# Designing a minibinder for Lactobacillus MutT

A lone histidine sits among the isoleucine-rich strands at this site on the target, the Lactobacillus DNA mismatch repair protein MutT. The binder is an 85-residue miniprotein. All structures and outcomes here are predicted by computation, with no experiments behind them.

Target sequence: MKLGQKMRARIVIYNENINSILLIHRIKNKRDYWVIPGGGAQNSETPCQTAIREINEELQMKFKVNDISYIFDINEKERQKIYFAKTDSIYTPNISGEEAMRSSNNNIYIPTWINITILDKINLQPKEALKKLENFCLERTN

Starting binder: SIIFILKLIKSPIFSVINQQQGELIQLSEFYVEVNDKGGKKGDKSDEIKKKYLEIYKEIQFLLKIIAILNKKKKKIKKKIKKKKN

Structure prediction before any mutation:
Amino acid sequence: MKLGQKMRARIVIYNENINSILLIHRIKNKRDYWVIPGGGAQNSETPCQTAIREINEELQMKFKVNDISYIFDINEKERQKIYFAKTDSIYTPNISGEEAMRSSNNNIYIPTWINITILDKINLQPKEALKKLENFCLERTN
Amino acid sequence: SIIFILKLIKSPIFSVINQQQGELIQLSEFYVEVNDKGGKKGDKSDEIKKKYLEIYKEIQFLLKIIAILNKKKKKIKKKIKKKKN
């Protein structure tokens, strides 16, 4: 059995009612950056299973396999499979913004809806994600 | 028409959301700078967090308003299609 493979999977969660995707704003160890929600595989998960599990754990949003579609890979530093899902609901974090901004932790994690027209104004990581997301969003507006 | 009026209401709300998202991004960068200067600067760091949370809550409220308006637009469009059948 192969353990410890660094496979990551993420979901671009889009709400067309607000023309926005749900991203994670991270402030960690003096770094301010944004990431697509997701994470690393556990055990023998498929990338699809990983993405669904991570979103449920981090955001309490439940997607099924048929709710998400593969869109592209990101290969910068680590291999990541990126999926896409639509939602009609506005995510409201279970924790208040107060808990996310705790002064004693210096490690901030805030799920935030970001309008796709300002993706180039945030430090989205990895940088390969920004280019591929912009191309994907252009295709959807047509 | 009602659909046109919904567009007129949404445009300024969306503009405010975009402006406030920019301010939120700037405040997070300033928060990192204040904490990076070493040591605990309790009053300034707490004020930045408080303002960040206020703007964050306002953005979420405005996004909910936009979502409500867009759902009403979808319902109106469905009613128009039904009448043509």

Each variant edits the binder and is compared with the incumbent, the best design so far.

## 1. Q20T

Problem: How does Q20T in helix 1 affect the starting design?

Solution: It is predicted to be beneficial and is carried forward. The start has no reliable binding mode, whereas this variant settles onto the target. T20 itself makes no lasting contact, so the benefit is probably indirect.

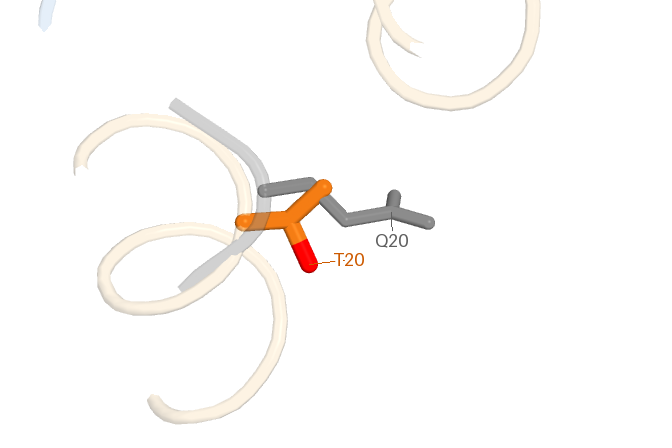
Q20T, with no target residue near enough to draw; close-ups show old side chains gray, new ones orange and target residues blue. Each close-up shows one of several predicted models, with close polar atoms joined by dashes; the description keeps to bonds found in a majority of the models.

## 2. K49N+N70H

Problem: What follows from K49N+N70H in helix 2?

Solution: Predicted affinity is lower, and the incumbent stays. K49 hydrogen-bonded to the backbone of target M101 and R102, and N70 to that of target N17. The variant has no dependable placement; asparagine may lack lysine's reach, or histidine may fit poorly.

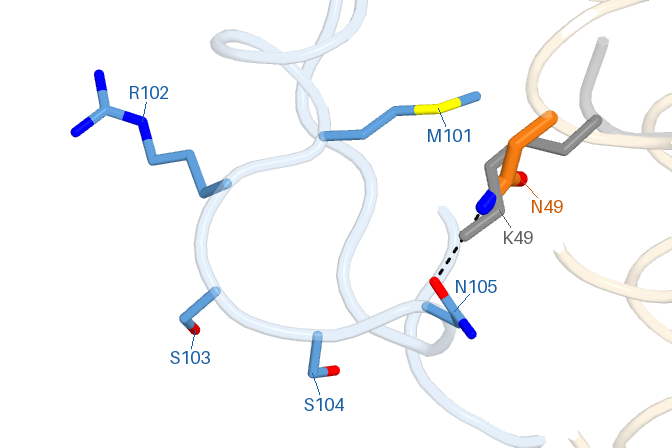
K49N beside target M101, R102 and S103.

## 3. F14E+L53N

Problem: Both helices lose a hydrophobic residue in F14E+L53N. What happens?

Solution: The pair is predicted to be advantageous and is kept. F14 touched target I18, while E14 has no regular partner. L53 rested against target M101; N53 hydrogen-bonds to the backbone of target A100 and M101. An amide plausibly suits exposed backbone, though neither edit is isolated.

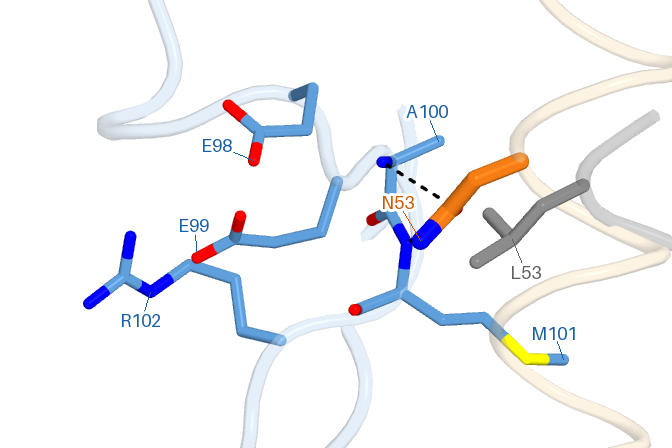
L53N beside target E99, A100 and M101.

## 4. L63Y+K64R

Problem: How does helix 2 respond to L63Y+K64R?

Solution: The edits are predicted to be severely damaging and are dropped. L63 lay against target I18 and W113, while K64 touched target I90 and hydrogen-bonded to target T92. Docking becomes uncertain, perhaps because the larger side chains crowd this patch.

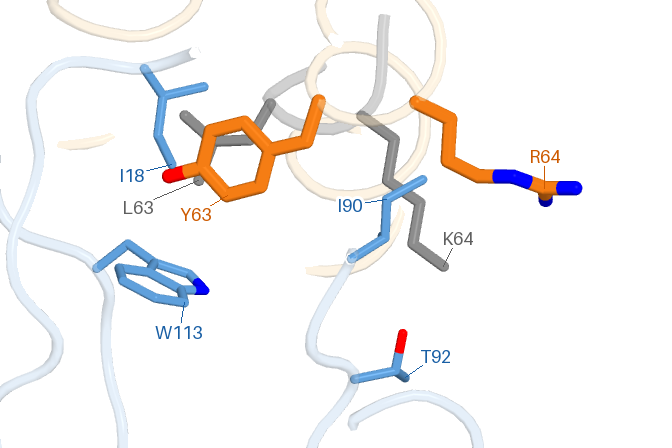
L63Y+K64R near target I18, I90, T92 and W113.

## 5. Y56W+K57N

Problem: What does Y56W+K57N do in the middle of helix 2?

Solution: Predicted affinity is much lower, so the incumbent stands. Y56 nestled among target P93, A100, I110 and T112, hydrogen-bonding to the backbone of target P111. W56 bonds to target T112 instead and leaves P93 and A100, suggesting a poorer fit for the larger ring. N57 also loses lysine's contact with target E98.

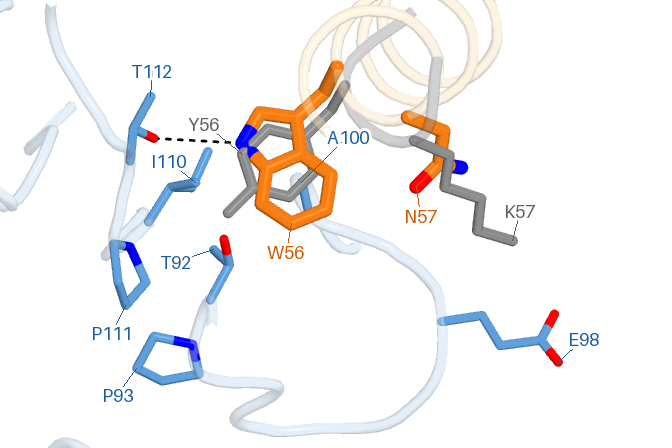
Y56W+K57N near target E98, A100, I110 and T112.

## 6. E29Q+D36E+N53P+K71L

Problem: How does E29Q+D36E+N53P+K71L, spanning both helices, fare?

Solution: It is rejected as strongly deleterious in the prediction. E29 only grazed the target, but D36 formed a salt bridge with target K30, N53 bonded to target backbone, and K71 touched target N17 and D88. No convincing complex remains. Helix-breaking proline is a natural suspect, though any edit could contribute.

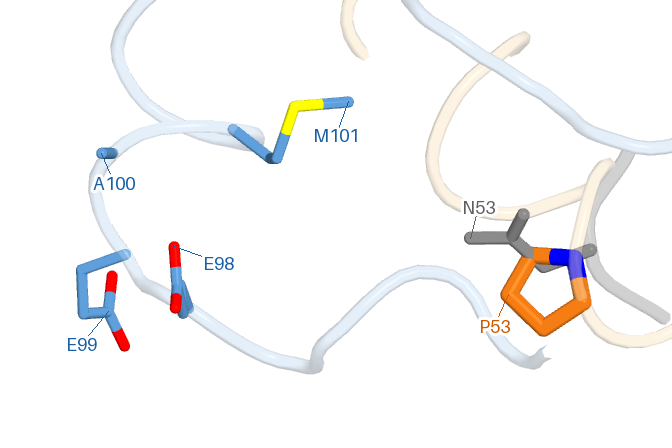
N53P beside target E99, A100 and M101.

## 7. V32L

Problem: What is the effect of V32L alone, in helix 1?

Solution: This edit is predicted to be damaging and is not kept. Valine and leucine both lean on target K30, so the contacts do not explain the decline.

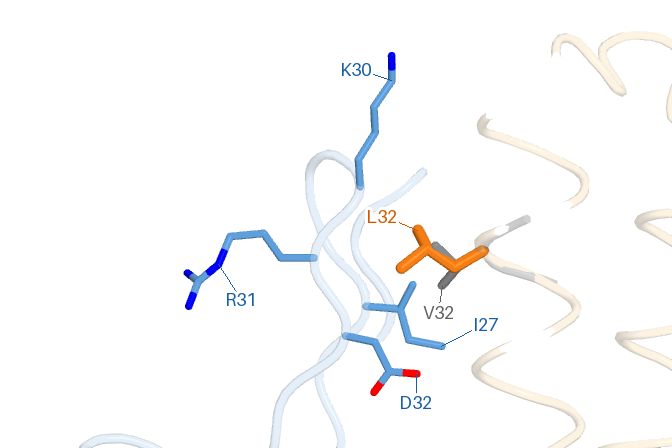
V32L near target I27, K30 and D32.

## 8. S28R+N53M

Problem: Does S28R+N53M, one edit per helix, help or hurt?

Solution: Predicted affinity is far lower, and both edits are discarded. S28 hydrogen-bonded to target D32, and N53 to the backbone of target A100 and M101. The binder now lacks a trustworthy position. Arginine may be too bulky despite its complementary charge, and methionine cannot reproduce the amide's bonds.

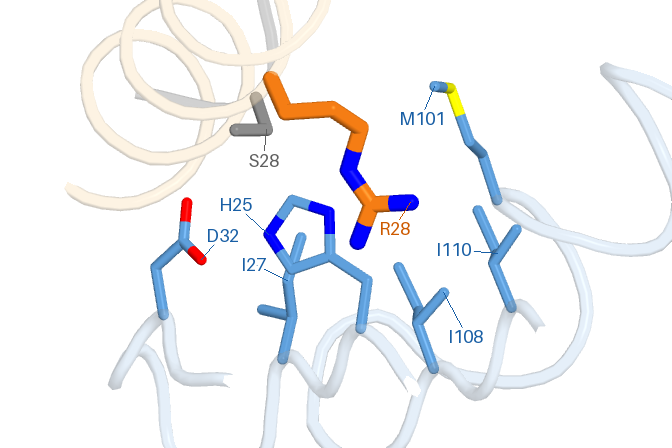
S28R near target H25, I27 and D32.

## 9. N53A+A67T

Problem: What comes of N53A+A67T in helix 2?

Solution: The pair is predicted to be deleterious, leaving the incumbent in place. A53 loses asparagine's backbone hydrogen bonds and only brushes target G97. T67 touches target I90 just as alanine did, making position 53 the likelier cause.

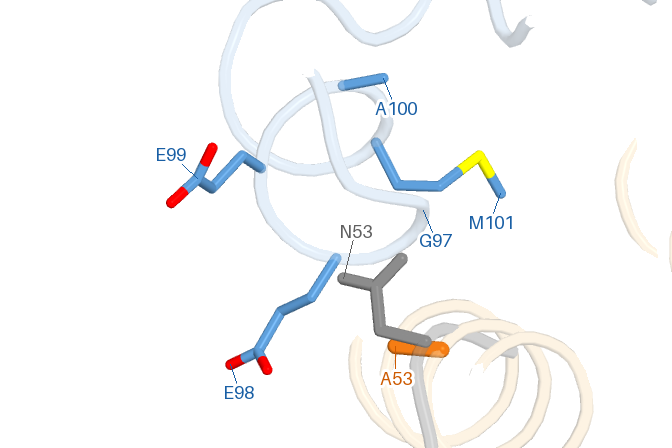
N53A near target G97, A100 and M101.

## 10. I17A+L63N

Problem: Each helix loses an aliphatic branch in I17A+L63N. With what result?

Solution: Predicted affinity is higher, making this the incumbent. Neither residue at binder position 17 engages the target consistently. N63 keeps leucine's contact with target I18 but leaves target W113, while binder Q21 gains target I114. The helices may seat differently, but neither edit can be credited alone.

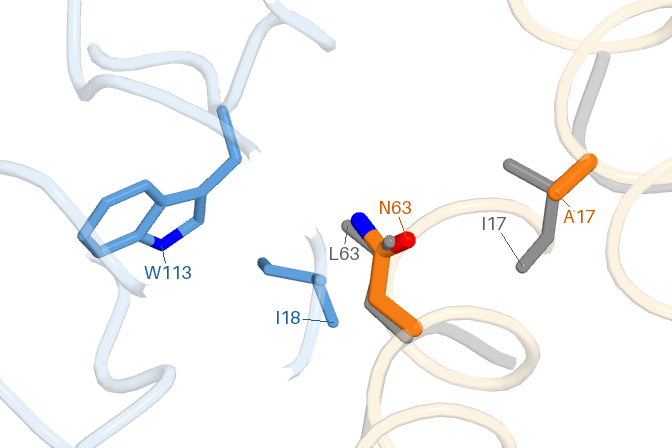
I17A+L63N with target I18 and W113.

## 11. L24E+V32S+D36S+Y56F

Problem: How does L24E+V32S+D36S+Y56F, mostly in helix 1, compare?

Solution: It is predicted to be highly damaging and is set aside. L24 skimmed target T112, V32 and D36 held target K30, and Y56 bonded to the backbone of target P111. The placement becomes unreliable. Losing the salt bridge or the tyrosine hydroxyl could matter, as could the new charge at 24.

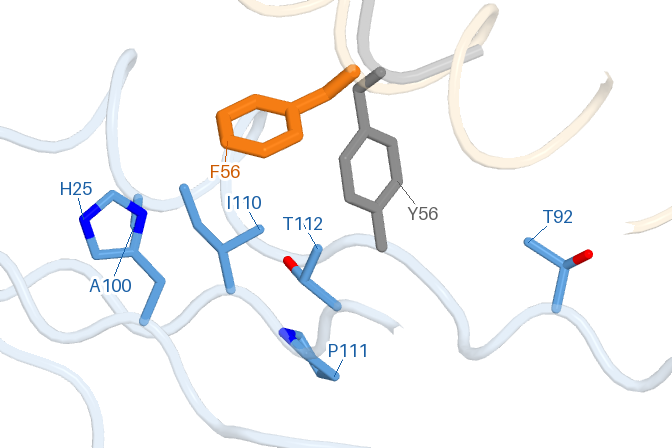
Y56F near target I110, P111 and T112.

## 12. Q21R+Y31I

Problem: What does Q21R+Y31I do to helix 1?

Solution: The prediction is strongly deleterious, so the incumbent remains. Q21 hydrogen-bonded to the backbone of target W113 and N115, while Y31 covered target I27, M101 and I108. With no clear binding mode left, one can only infer that arginine fits badly or isoleucine cannot replace the broad ring.

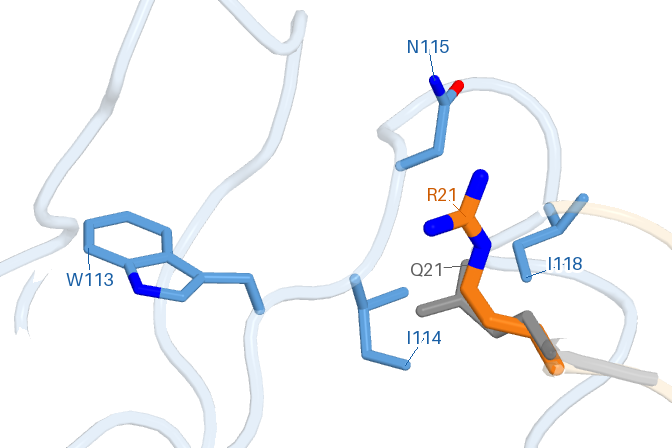
Q21R beside target W113, I114, N115 and I118.

## 13. Y52A+K71F

Problem: What happens with Y52A+K71F in helix 2?

Solution: Predicted affinity is much lower, and neither edit survives. Y52 hydrogen-bonded to target H25 and touched target M101 and I110; K71 lay against target N17. The complex is now poorly defined. Alanine may leave a gap, or phenylalanine may be unsuited to a polar loop.

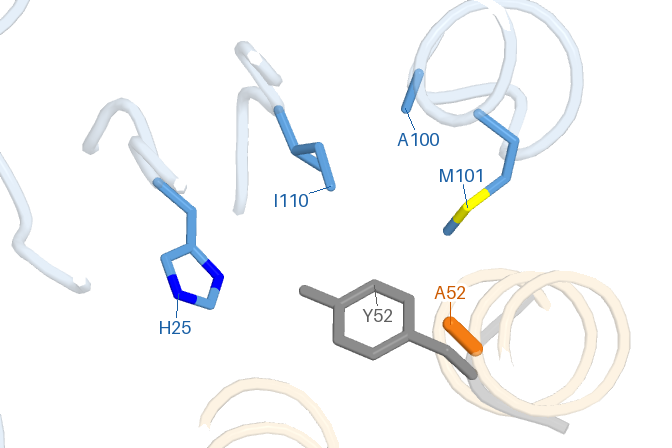
Y52A near target H25, M101 and I110.

## 14. Q21V

Problem: How does Q21V alone affect helix 1?

Solution: It is predicted to be neutral and is not adopted. Valine gives up glutamine's backbone hydrogen bonds but still meets target I114 and I118, and binder N18 gains target I118. Those bonds appear dispensable when nonpolar contact remains.

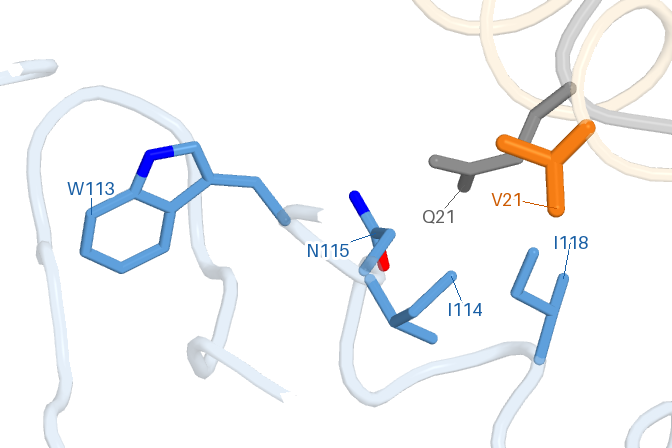
Q21V beside target I114, N115 and I118.

## 15. G22F+E29K+Y52L+K64A

Problem: Both helices change in G22F+E29K+Y52L+K64A. What is the outcome?

Solution: The set is predicted to be beneficial and becomes the incumbent. Where glycine offered no contact, F22 meets target I118 and K121. K29, like glutamate, scarcely reaches target D32, and A64 loosens the contact with target I90. L52 only grazes target I108, but binder Y56 takes over the hydrogen bond to target H25. Binder L24 and I25 also gain target W34 and K121, respectively. Broader packing by helix 1 may explain the gain, though no edit is isolated.

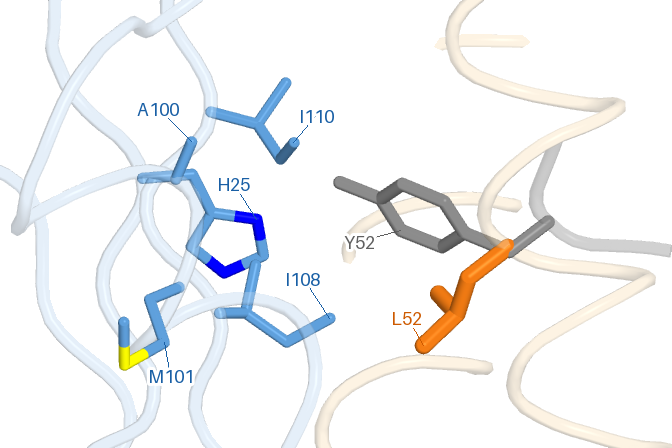
Y52L near target H25, I108 and I110.

## 16. Q21V+V32L

Problem: What do Q21V+V32L do together in the current helix 1?

Solution: They are predicted to be tolerated, with no clear gain, so the incumbent is unchanged. V21 trades a bond to the backbone of target N115 for contact with target I114. L32 spreads beyond target K30 to I27, R31 and D32, while binder I25 loses target K121. Leucine's earlier cost apparently depends on context.

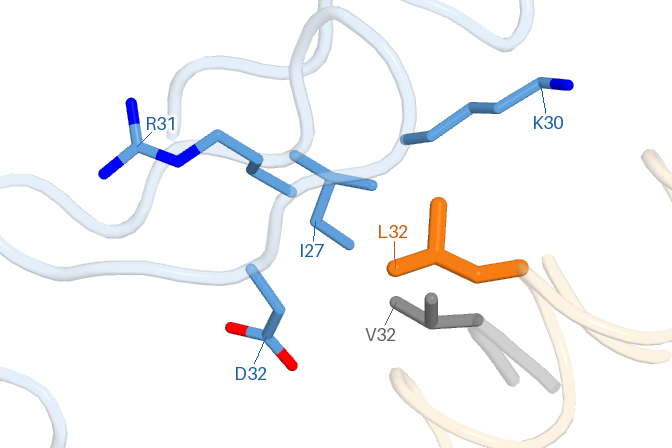
V32L beside target I27, K30, R31 and D32.

## 17. Y56H+N70Y

Problem: How does Y56H+N70Y in helix 2 fare?

Solution: The pair is predicted to be very damaging and is rejected. H56 still touches target H25 but hydrogen-bonds to target T112 instead. Y70 touches target E16 and N17 without asparagine's backbone bond, and binder K74 loses its bond to target N17. Disrupted polar pairing probably contributes.

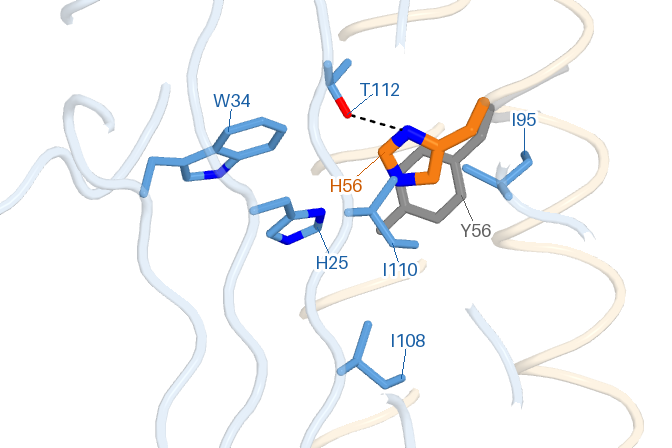
Y56H near target H25, I110 and T112.

## The final design

Variant 15 is the best overall, with a confidently modelled interface and far higher predicted affinity than the start. It carries F14E+I17A+Q20T+G22F+E29K+Y52L+L53N+L63N+K64A.

Final binder: SIIFILKLIKSPIESVANQTQFELIQLSKFYVEVNDKGGKKGDKSDEIKKKLNEIYKEIQFLNAIIAILNKKKKKIKKKIKKKKN

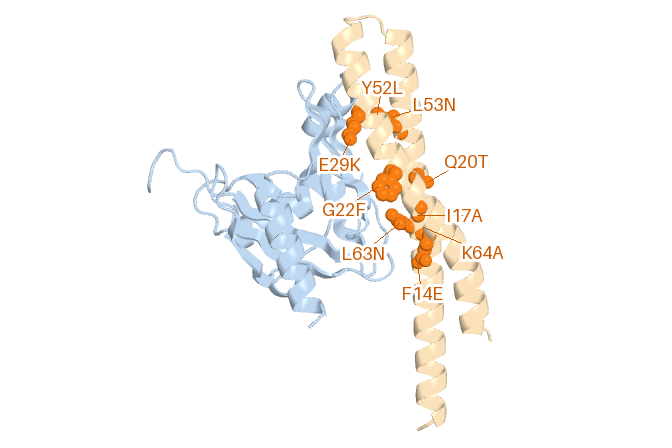
The final complex, with the target pale blue, the binder pale orange and side chains changed from the start as orange spheres.

## What this target wants

On helix 1, the predictions favor nonpolar side chains: F22 and I25 around target I118, K121 and I122, L24 on target W34, and Y31 across target I27 and I108. Position 21 accepts glutamine or valine. Small, polar S28 pairs with target D32, while V32 and acidic D36 hold target K30.

On helix 2, they favor Y56, whose ring meets target I110 and whose hydroxyl can bond to target H25. I59, N63 and I66 cover target T112 and I18. Polar groups suit the loops: K49 at the backbone of target S103, and N70, K71 and K74 around target E16, N17 and D88. N53 is also worth keeping, although it has no steady contact in the final model.

The predictions discourage replacing Y56 or N70, and putting hydrophobic residues at 71 or bulky ones at 28 and 63. These cautions come from combined edits, so each remains an inference.